Engineer: The target is a bacterial DUF3795 domain-containing protein.

Target sequence: MSTRMNQNEIIAPCGMNCQLCYGYVRKKNRCNGCLRMNNANEPDVWRKCSIVHCEDRAKTASGFCYECTRYPCRRLKDLDKRYTTKYGMSMLDNLLFIKEKGLEEFVRAEQEKWKCRNCGAGLSVHRDFCLQCGNKYR

Starting minibinder: PPKISDEQYKAALKEIGNGNITKEQLEFMGNYYDDIEEEEIMLGLLIDSVIDQLSEKSQKILRAEYDIVEAEVKALKQ

Predicted structure:
Amino acid sequence: MSTRMNQNEIIAPCGMNCQLCYGYVRKKNRCNGCLRMNNANEPDVWRKCSIVHCEDRAKTASGFCYECTRYPCRRLKDLDKRYTTKYGMSMLDNLLFIKEKGLEEFVRAEQEKWKCRNCGAGLSVHRDFCLQCGNKYR
Amino acid sequence: PPKISDEQYKAALKEIGNGNITKEQLEFMGNYYDDIEEEEIMLGLLIDSVIDQLSEKSQKILRAEYDIVEAEVKALKQ
């Protein structure tokens, strides 16, 4: 696990696991995580995410979308559909897991779930192969 | 960071709509200049962040594409 961000900060409010995000794990110009977009190293364009800046979400105790009274909103459903169809990962499933089992258990489960079966490295959903060894996993 | 081409900028505008992202902002997005494949991923990450700011036409196109893919996957699982 990367130490660039707290374990509790590595999961975005929408349910995205930043450890699976190519922008976070790539070797250069790396994103510091969705909750850290205001760091000096983040490009200004990443600051436009409407979920990160959503006032209704920010008012919740957890900061996760599953506590919002509008959950699941159209914005989140569109993101979830994009990820399920393109990348085989569901934001809504992740949020349900976090709601029912807690964030720490989710992070542990994700580390095992998204582990390359050939070399043990963490996978990225934005590629259908392991970035370290090339093994196709999807 | 290297500047993006006018063609890449126009393509990004169609995906973002008539929107709030300038060419200069796209040029500061990081890796979209490293190679074509990485550029496509990084553009996709931008779309993730601003999908509700895309034109209504673009949002409808994306939904339709994902509906088709979902139906095909379900049919293959039968």

Every structure and binding outcome here is a computed prediction, and none comes from measurement.

Should the binder with Gly30→Ile and Asp67→Trp be considered a predicted gain-of-binding variant?

Analyst: No, it is predicted to lose binding. Gly30, in helix 2, only grazes target Arg26 and Asn29, while Asp67, in helix 4, forms a salt bridge with target Lys81. The variant has no reliable docked position. Losing the charge pair or adding bulk could be responsible, and the starting design remains the current lead.

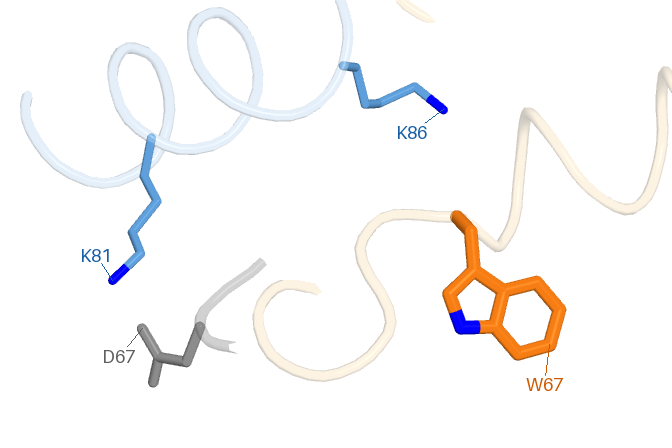
Asp67→Trp is overlaid on the earlier pose near target Lys81 and Lys86, with the old side chain gray, the new one orange and target residues blue. In every panel, a dashed line is a polar contact in that particular model; the text counts only contacts that most of the models share.

Engineer: Suppose Glu38→Leu is introduced in helix 3. What happens to predicted binding?

Analyst: It probably weakens. Glu38 rests against target Tyr22, hydrogen bonds to it and pairs with target Arg26. Leucine can make neither polar interaction, which may be why the complex becomes uncertain.

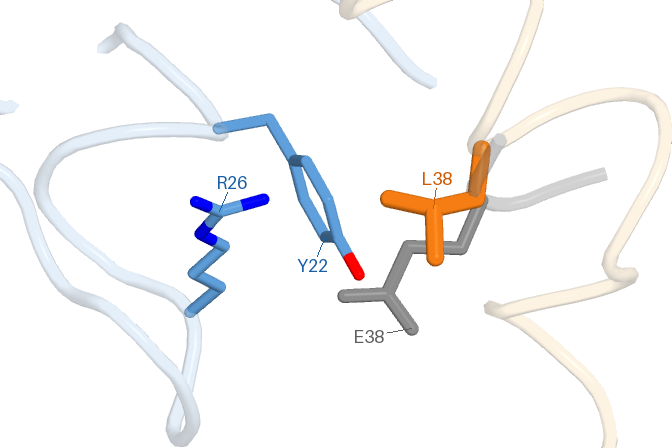
Glu38→Leu is shown with target Tyr22 and Arg26.

Engineer: Is Ile21→Met a predicted upgrade over the current lead?

Analyst: Yes, a large one. This binder loop residue trades contact with target Lys48 for target Val45, a hydrophobic partner that flexible methionine may reach more easily. Elsewhere, binder Phe28 meets target Asn29, binder Glu40 pairs with target Lys86, and the backbones of binder Ser49 and target Ser50 hydrogen bond. Some helix 3 contacts with target Arg82 and His126 disappear, so the gain may reflect a wider adjustment. This becomes the current lead.

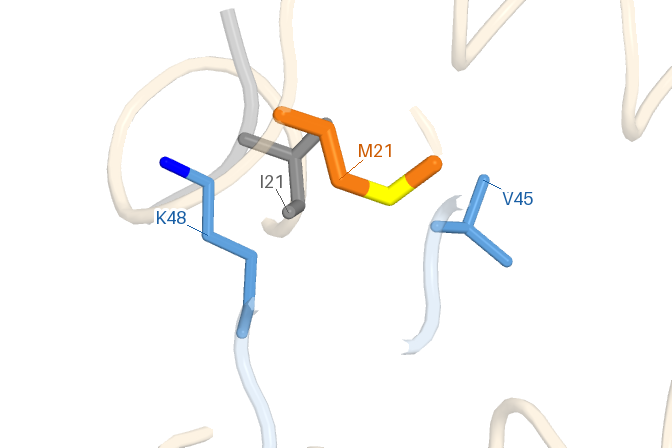
Ile21→Met is shown with target Val45 and Lys48, with the old binder overlaid on the new pose.

Engineer: Which direction does predicted affinity move with Glu37→Gln and Ile41→Leu?

Analyst: Sharply downward. In helix 3, Glu37 forms a salt bridge with target Arg127, and Ile41 fits against target Tyr22, His126 and Arg127. Glutamine removes the charge and leucine shifts the branching. No dependable pose remains, and either change could be the cause.

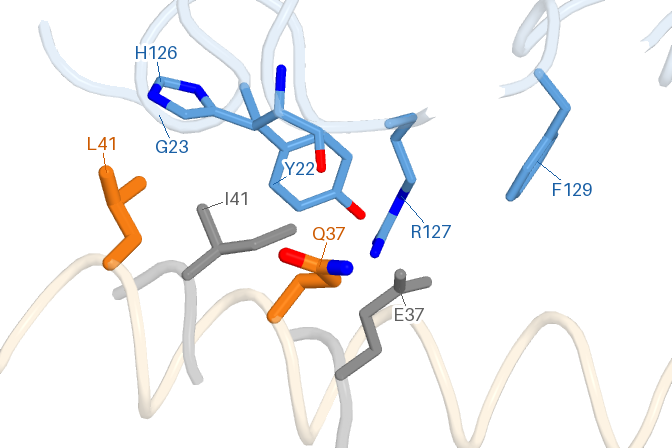
Glu37→Gln and Ile41→Leu are shown with target Tyr22, Gly23, His126, Arg127 and Phe129.

Engineer: Should Ser49→Tyr count as a predicted gain of binding?

Analyst: No, the predicted loss is large. Ser49, in helix 3, lies against target Trp46 and Cys49 and shares a backbone hydrogen bond with target Ser50. The variant cannot be placed with confidence, perhaps because the ring is hard to accommodate among these particular neighbors.

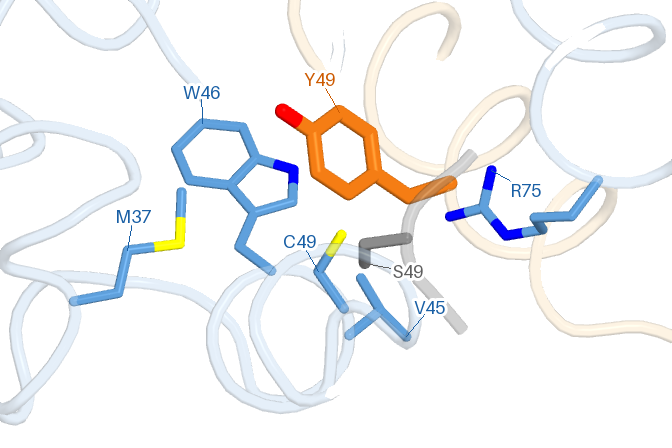
Ser49→Tyr is shown with target Met37, Val45, Trp46, Cys49 and Arg75.

Engineer: Suppose Ser49→Tyr and Gln53→Val go in together. What is expected of binding?

Analyst: It likely improves greatly. Tyr49 now lies against target Cys49 and Leu79. A helical turn along, Gln53's hydrogen bond to the backbone of target Lys48 gives way to Val53 nestling against target Lys48 and Ser50. Binder Gly17, Tyr32 and Leu45 gain contacts with target Lys48, Lys28 and His126 respectively, while binder Gln25, Phe28 and Met29 lose theirs.

Since tyrosine alone fares badly, the compact valine may let the helix settle where the ring fits. Valine is not tested alone, so its independent value is unknown. Both changes join Met21 in the current lead.

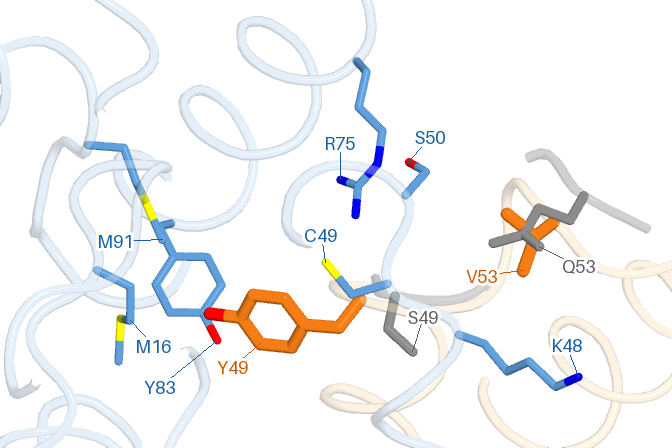
Ser49→Tyr and Gln53→Val are shown with target Met16, Lys48, Cys49, Ser50, Arg75, Tyr83 and Met91.

Engineer: Is Tyr9→Met with Glu40→Lys an upgrade in the predictions?

Analyst: No, it's a downgrade. Tyr9, in helix 1, hydrogen bonds to target Arg26 and leans on target Asn29, while Glu40, in helix 3, pairs with target Lys86. Neither replacement holds a lasting contact. Methionine lacks the ring and hydroxyl, and lysine reverses the charge, so both may contribute.

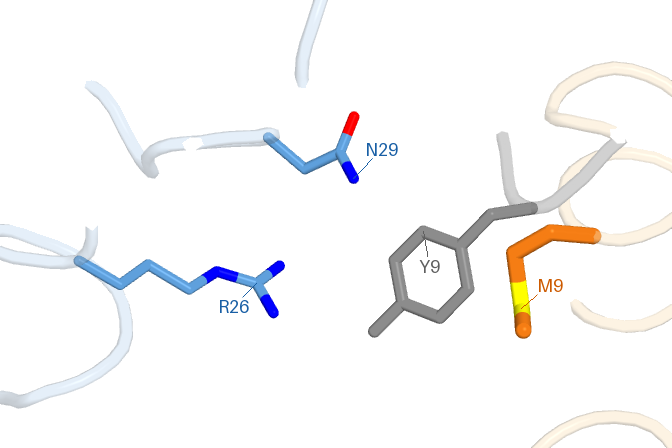
Tyr9→Met is shown with target Arg26 and Asn29.

Engineer: Where does computed affinity go with Ile41→Tyr and Asp52→Val?

Analyst: Steeply downward. Asp52, in helix 3, hydrogen bonds to target Ser50 and forms a salt bridge with target Arg75, and valine can do neither. Tyrosine might also crowd Ile41's site beside target Tyr22, His126 and Arg127. The docking becomes unreliable, and the two effects cannot be separated.

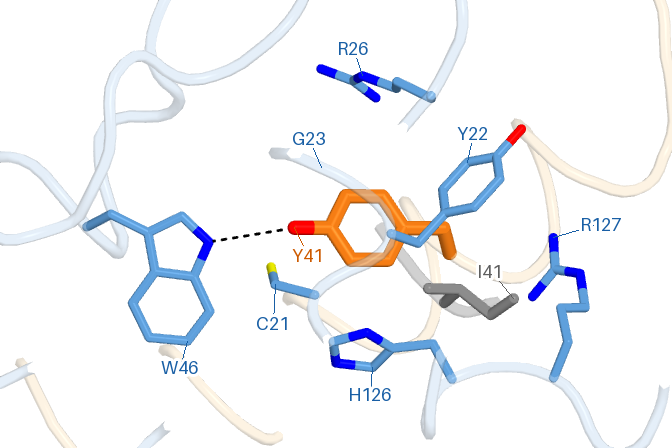
Ile41→Tyr is shown with target Cys21, Tyr22, Gly23, Arg26, Trp46, His126 and Arg127.

Engineer: Should Gly44→Val be considered a gain-of-binding variant in the model?

Analyst: No, it is predicted to lose binding. Gly44, in helix 3, just brushes target Arg82. Valine reaches target Tyr87, and binder Tyr49 picks up target Met37. However, binder Asp35 and Glu37 lose their salt bridges to target Arg127, and binder Gly17 loses its hydrogen bond to target Lys48. The added bulk may nudge the binder away from more valuable contacts.

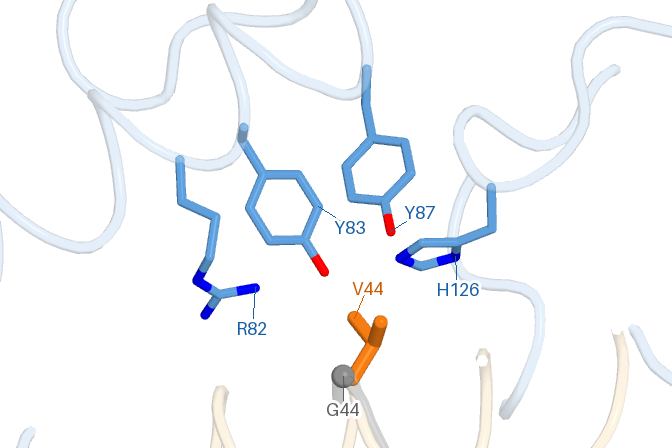
Gly44→Val is shown with target Arg82, Tyr83, Tyr87 and His126.

Engineer: Suppose the binder carries Asp34→Gln. What happens to modelled binding?

Analyst: Probably little change at all. This loop residue gives up its salt bridge with target Lys28 and only skims target Tyr22 and Arg127. Binder Tyr32 also stops resting on that lysine, but binder Asp6 pairs with it, which may compensate. The current lead keeps Asp34.

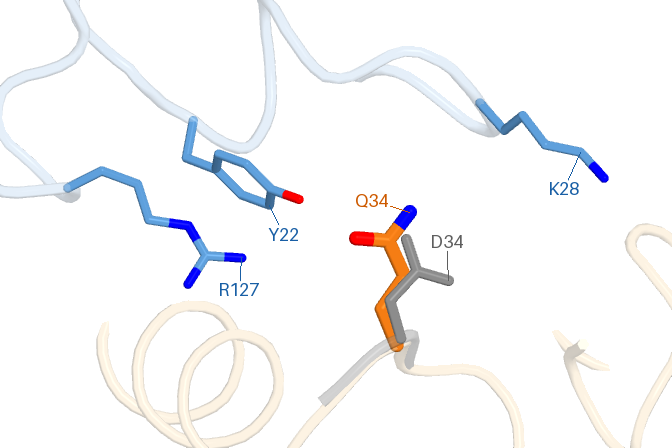
Asp34→Gln is shown with target Tyr22, Lys28 and Arg127.

Engineer: Is Lys14→Phe with Gly44→Asp a predicted upgrade?

Analyst: No, it's a major downgrade. Lys14, in helix 1, scarcely meets target Pro43, and Gly44 scarcely meets target Arg82, so lost contacts don't explain why the pose becomes uncertain. Position 44 may have little room, as valine also suggests, but the phenylalanine could equally be responsible.

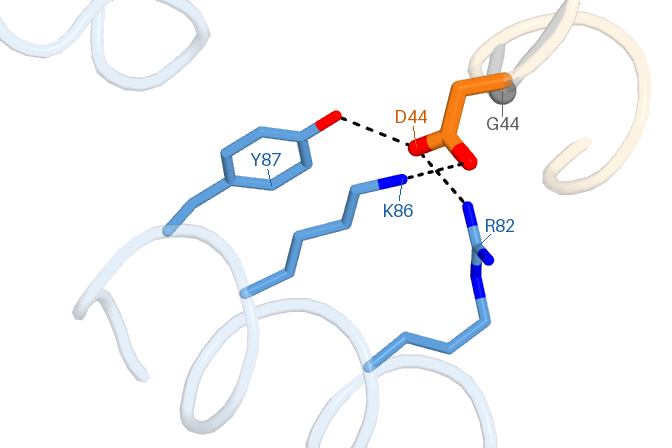
Gly44→Asp is shown with target Arg82, Lys86 and Tyr87.

Engineer: Which way does predicted affinity move with Glu70→Phe?

Analyst: Far downward. In the current lead, Glu70 reaches from helix 4 to form a salt bridge with target Lys86. Phenylalanine puts an uncharged ring in its place, and no trustworthy pose emerges. That lysine appears to favor an acidic partner.

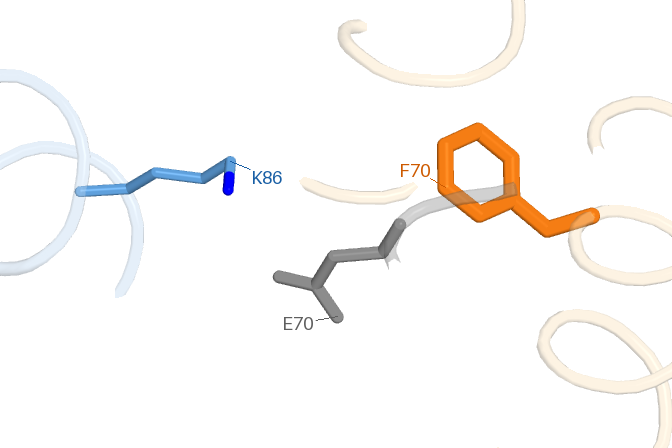
Glu70→Phe is overlaid on the earlier pose beside target Lys86.

Engineer: Does Tyr66→Phe qualify as a predicted gain of binding?

Analyst: No, it brings a heavy predicted loss. Tyr66, in helix 4, hydrogen bonds to target Arg82. Phenylalanine keeps the ring and removes only the hydroxyl, yet the binder's placement becomes doubtful, suggesting that this hydrogen bond matters.

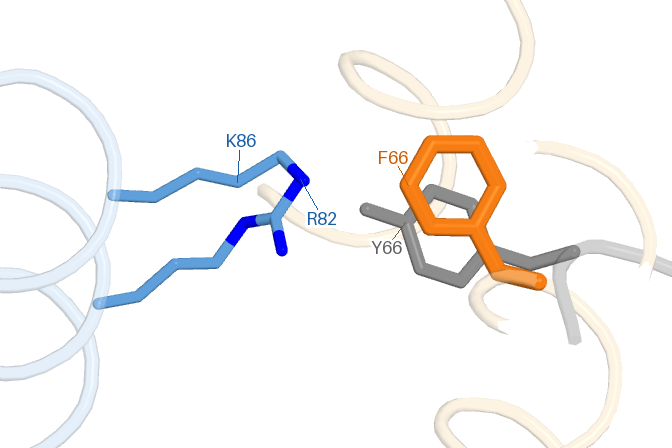
Tyr66→Phe is shown with target Arg82 and Lys86.

Engineer: Suppose Tyr9→Arg is introduced. What is the forecast for binding?

Analyst: It probably weakens. Arginine keeps neither of Tyr9's contacts with target Arg26 and Asn29. Binder Lys77 finds target Asp128 and binder Phe28 finds target Val45, but binder Gly17, Tyr32 and Leu46 lose contacts. Charge repulsion is possible, although neutral methionine also disengages here, so the missing tyrosine is the simpler explanation.

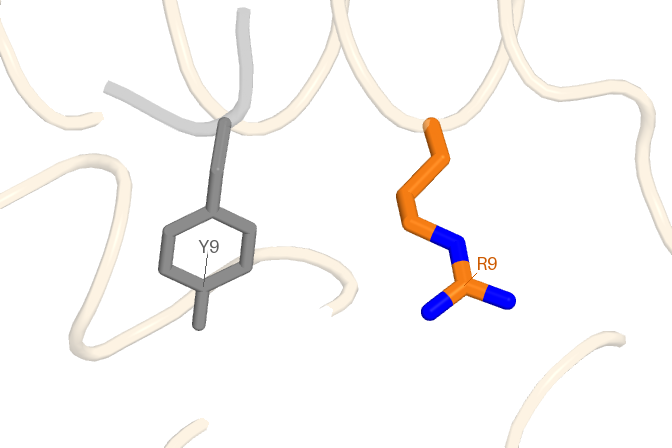
Tyr9→Arg is shown with the old binder overlaid on the new pose and no target residue near enough to draw.

Engineer: Is Met42→Arg a computed upgrade over the current lead?

Analyst: No, it's a severe downgrade. Met42, in helix 3, tucks against target Tyr22, Arg26 and Trp46. The variant has no convincing docked arrangement, plausibly because it pushes a positive charge into an aromatic patch that already borders an arginine.

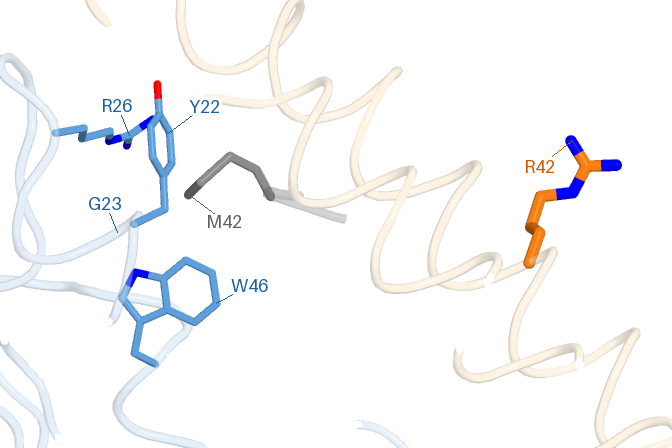
Met42→Arg is overlaid on the earlier pose with target Tyr22, Gly23, Arg26 and Trp46.

Engineer: Which direction does expected affinity take with Tyr9→Lys and Glu40→Met?

Analyst: Strongly downward. Neither new residue engages the target consistently, so Tyr9's contacts with target Arg26 and Asn29 vanish along with Glu40's bridge to target Lys86. Binder Glu56 gains a bridge to target Arg74, but binder Arg63 approaches the like-charged target Arg82, and binder Gly17, Tyr32 and Val53 lose contacts. Neither change can be blamed alone.

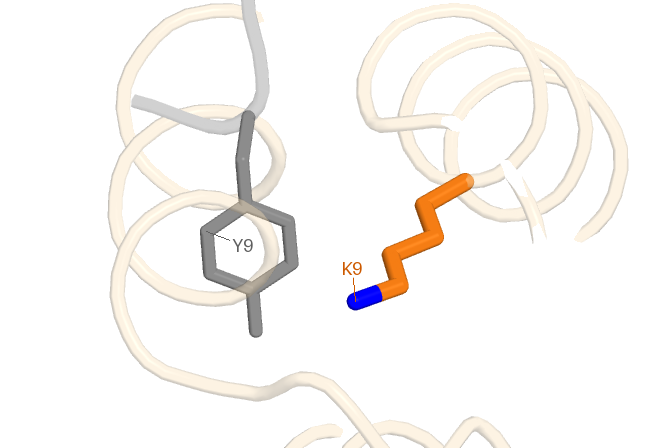
Tyr9→Lys is shown with the old binder superimposed on the new pose and no target residue within drawing range.

Engineer: Should Tyr32→Phe be considered a predicted gain-of-binding variant?

Analyst: No, predicted binding falls a long way, leaving the pose unresolved. Tyr32, in helix 2, lies against target Lys28 and Asn29 and has a backbone hydrogen bond with that lysine. Phenylalanine could in principle preserve much of this, so the contacts don't clearly explain the loss.

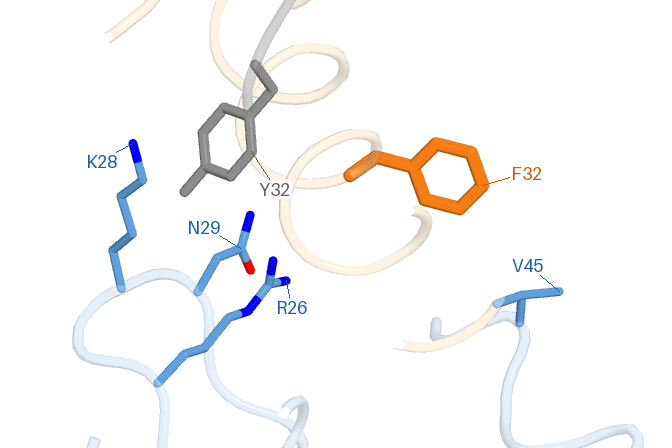
Tyr32→Phe is overlaid on the earlier pose with target Arg26, Lys28, Asn29 and Val45.

Engineer: Suppose Asp48→Ile is made. What happens to binding in the model?

Analyst: It probably weakens a great deal. Asp48, in helix 3, forms a salt bridge with target Arg82, hydrogen bonds to target Tyr83, has a backbone hydrogen bond with target Arg75 and touches target Leu79. Isoleucine might suit the leucine, but it cannot replace the carboxylate, which likely explains why no credible pose survives.

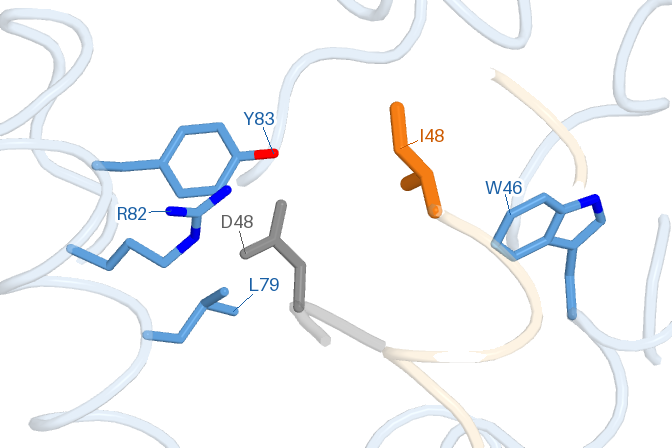
Asp48→Ile is overlaid on the earlier pose with target Trp46, Leu79, Arg82 and Tyr83.

Engineer: Is Ile41→Lys a predicted upgrade?

Analyst: No, it's a large downgrade, with the docking left in doubt. Lysine replaces a branched hydrophobic group beside target Tyr22, His126 and Arg127, and brings positive charge near that arginine. The leucine and tyrosine variants also fare badly, so shape may matter too, though each of those carries a second change.

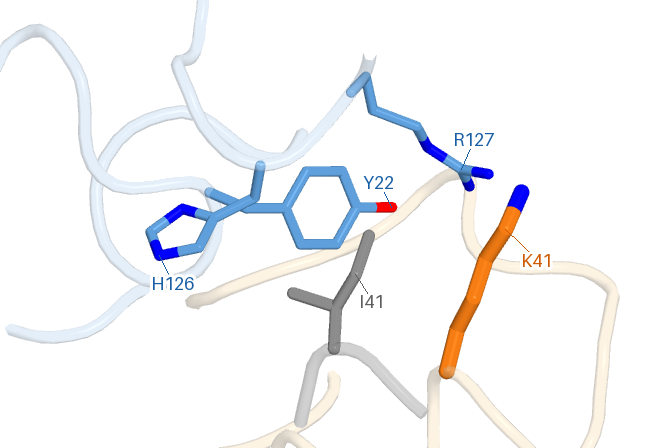
Ile41→Lys is overlaid on the earlier pose with target Tyr22, His126 and Arg127.

Engineer: Which design comes out best overall?

Analyst: The one carrying Ile21→Met, Ser49→Tyr and Gln53→Val. It is predicted to bind far better than the starting design, with a confidently modelled interface, although Met21 is no longer among its steady target contacts.

Final sequence: PPKISDEQYKAALKEIGNGNMTKEQLEFMGNYYDDIEEEEIMLGLLIDYVIDVLSEKSQKILRAEYDIVEAEVKALKQ

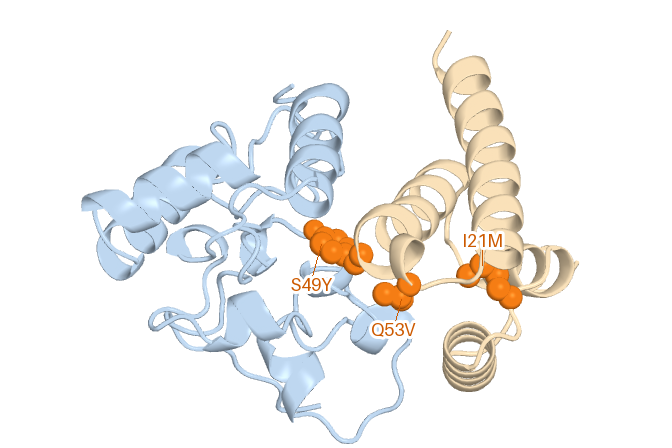
The whole final complex is shown with the target pale blue, the binder pale orange and side chains that differ from the start as orange spheres.

Engineer: What does this target want from a binder?

Analyst: The predictions favor a hydrophobic face along binder helix 3. Ile41, Met42, Leu45 and Leu46 cover the patch around target Tyr22, Trp46 and His126, and Tyr49 extends it toward target Leu79 when accompanied by Val53.

Around that face, they favor acidic side chains. Binder Asp48 with target Arg82, Glu70 with target Lys86, and Glu38 with target Tyr22 have support from single changes. Binder Glu37, Glu40 and Asp52 meet target Arg127, Lys86 and Arg75 respectively, but are only changed alongside other residues. Binder Asp34 appears replaceable by glutamine.

They also favor tyrosine at binder positions 9, 32 and 66, and glycine at 44. The changes they disfavor are positive charge at binder positions 41 and 42, hydrophobic replacements for the key acids, removal of those tyrosine hydroxyls, and Tyr49 while Gln53 is still in place.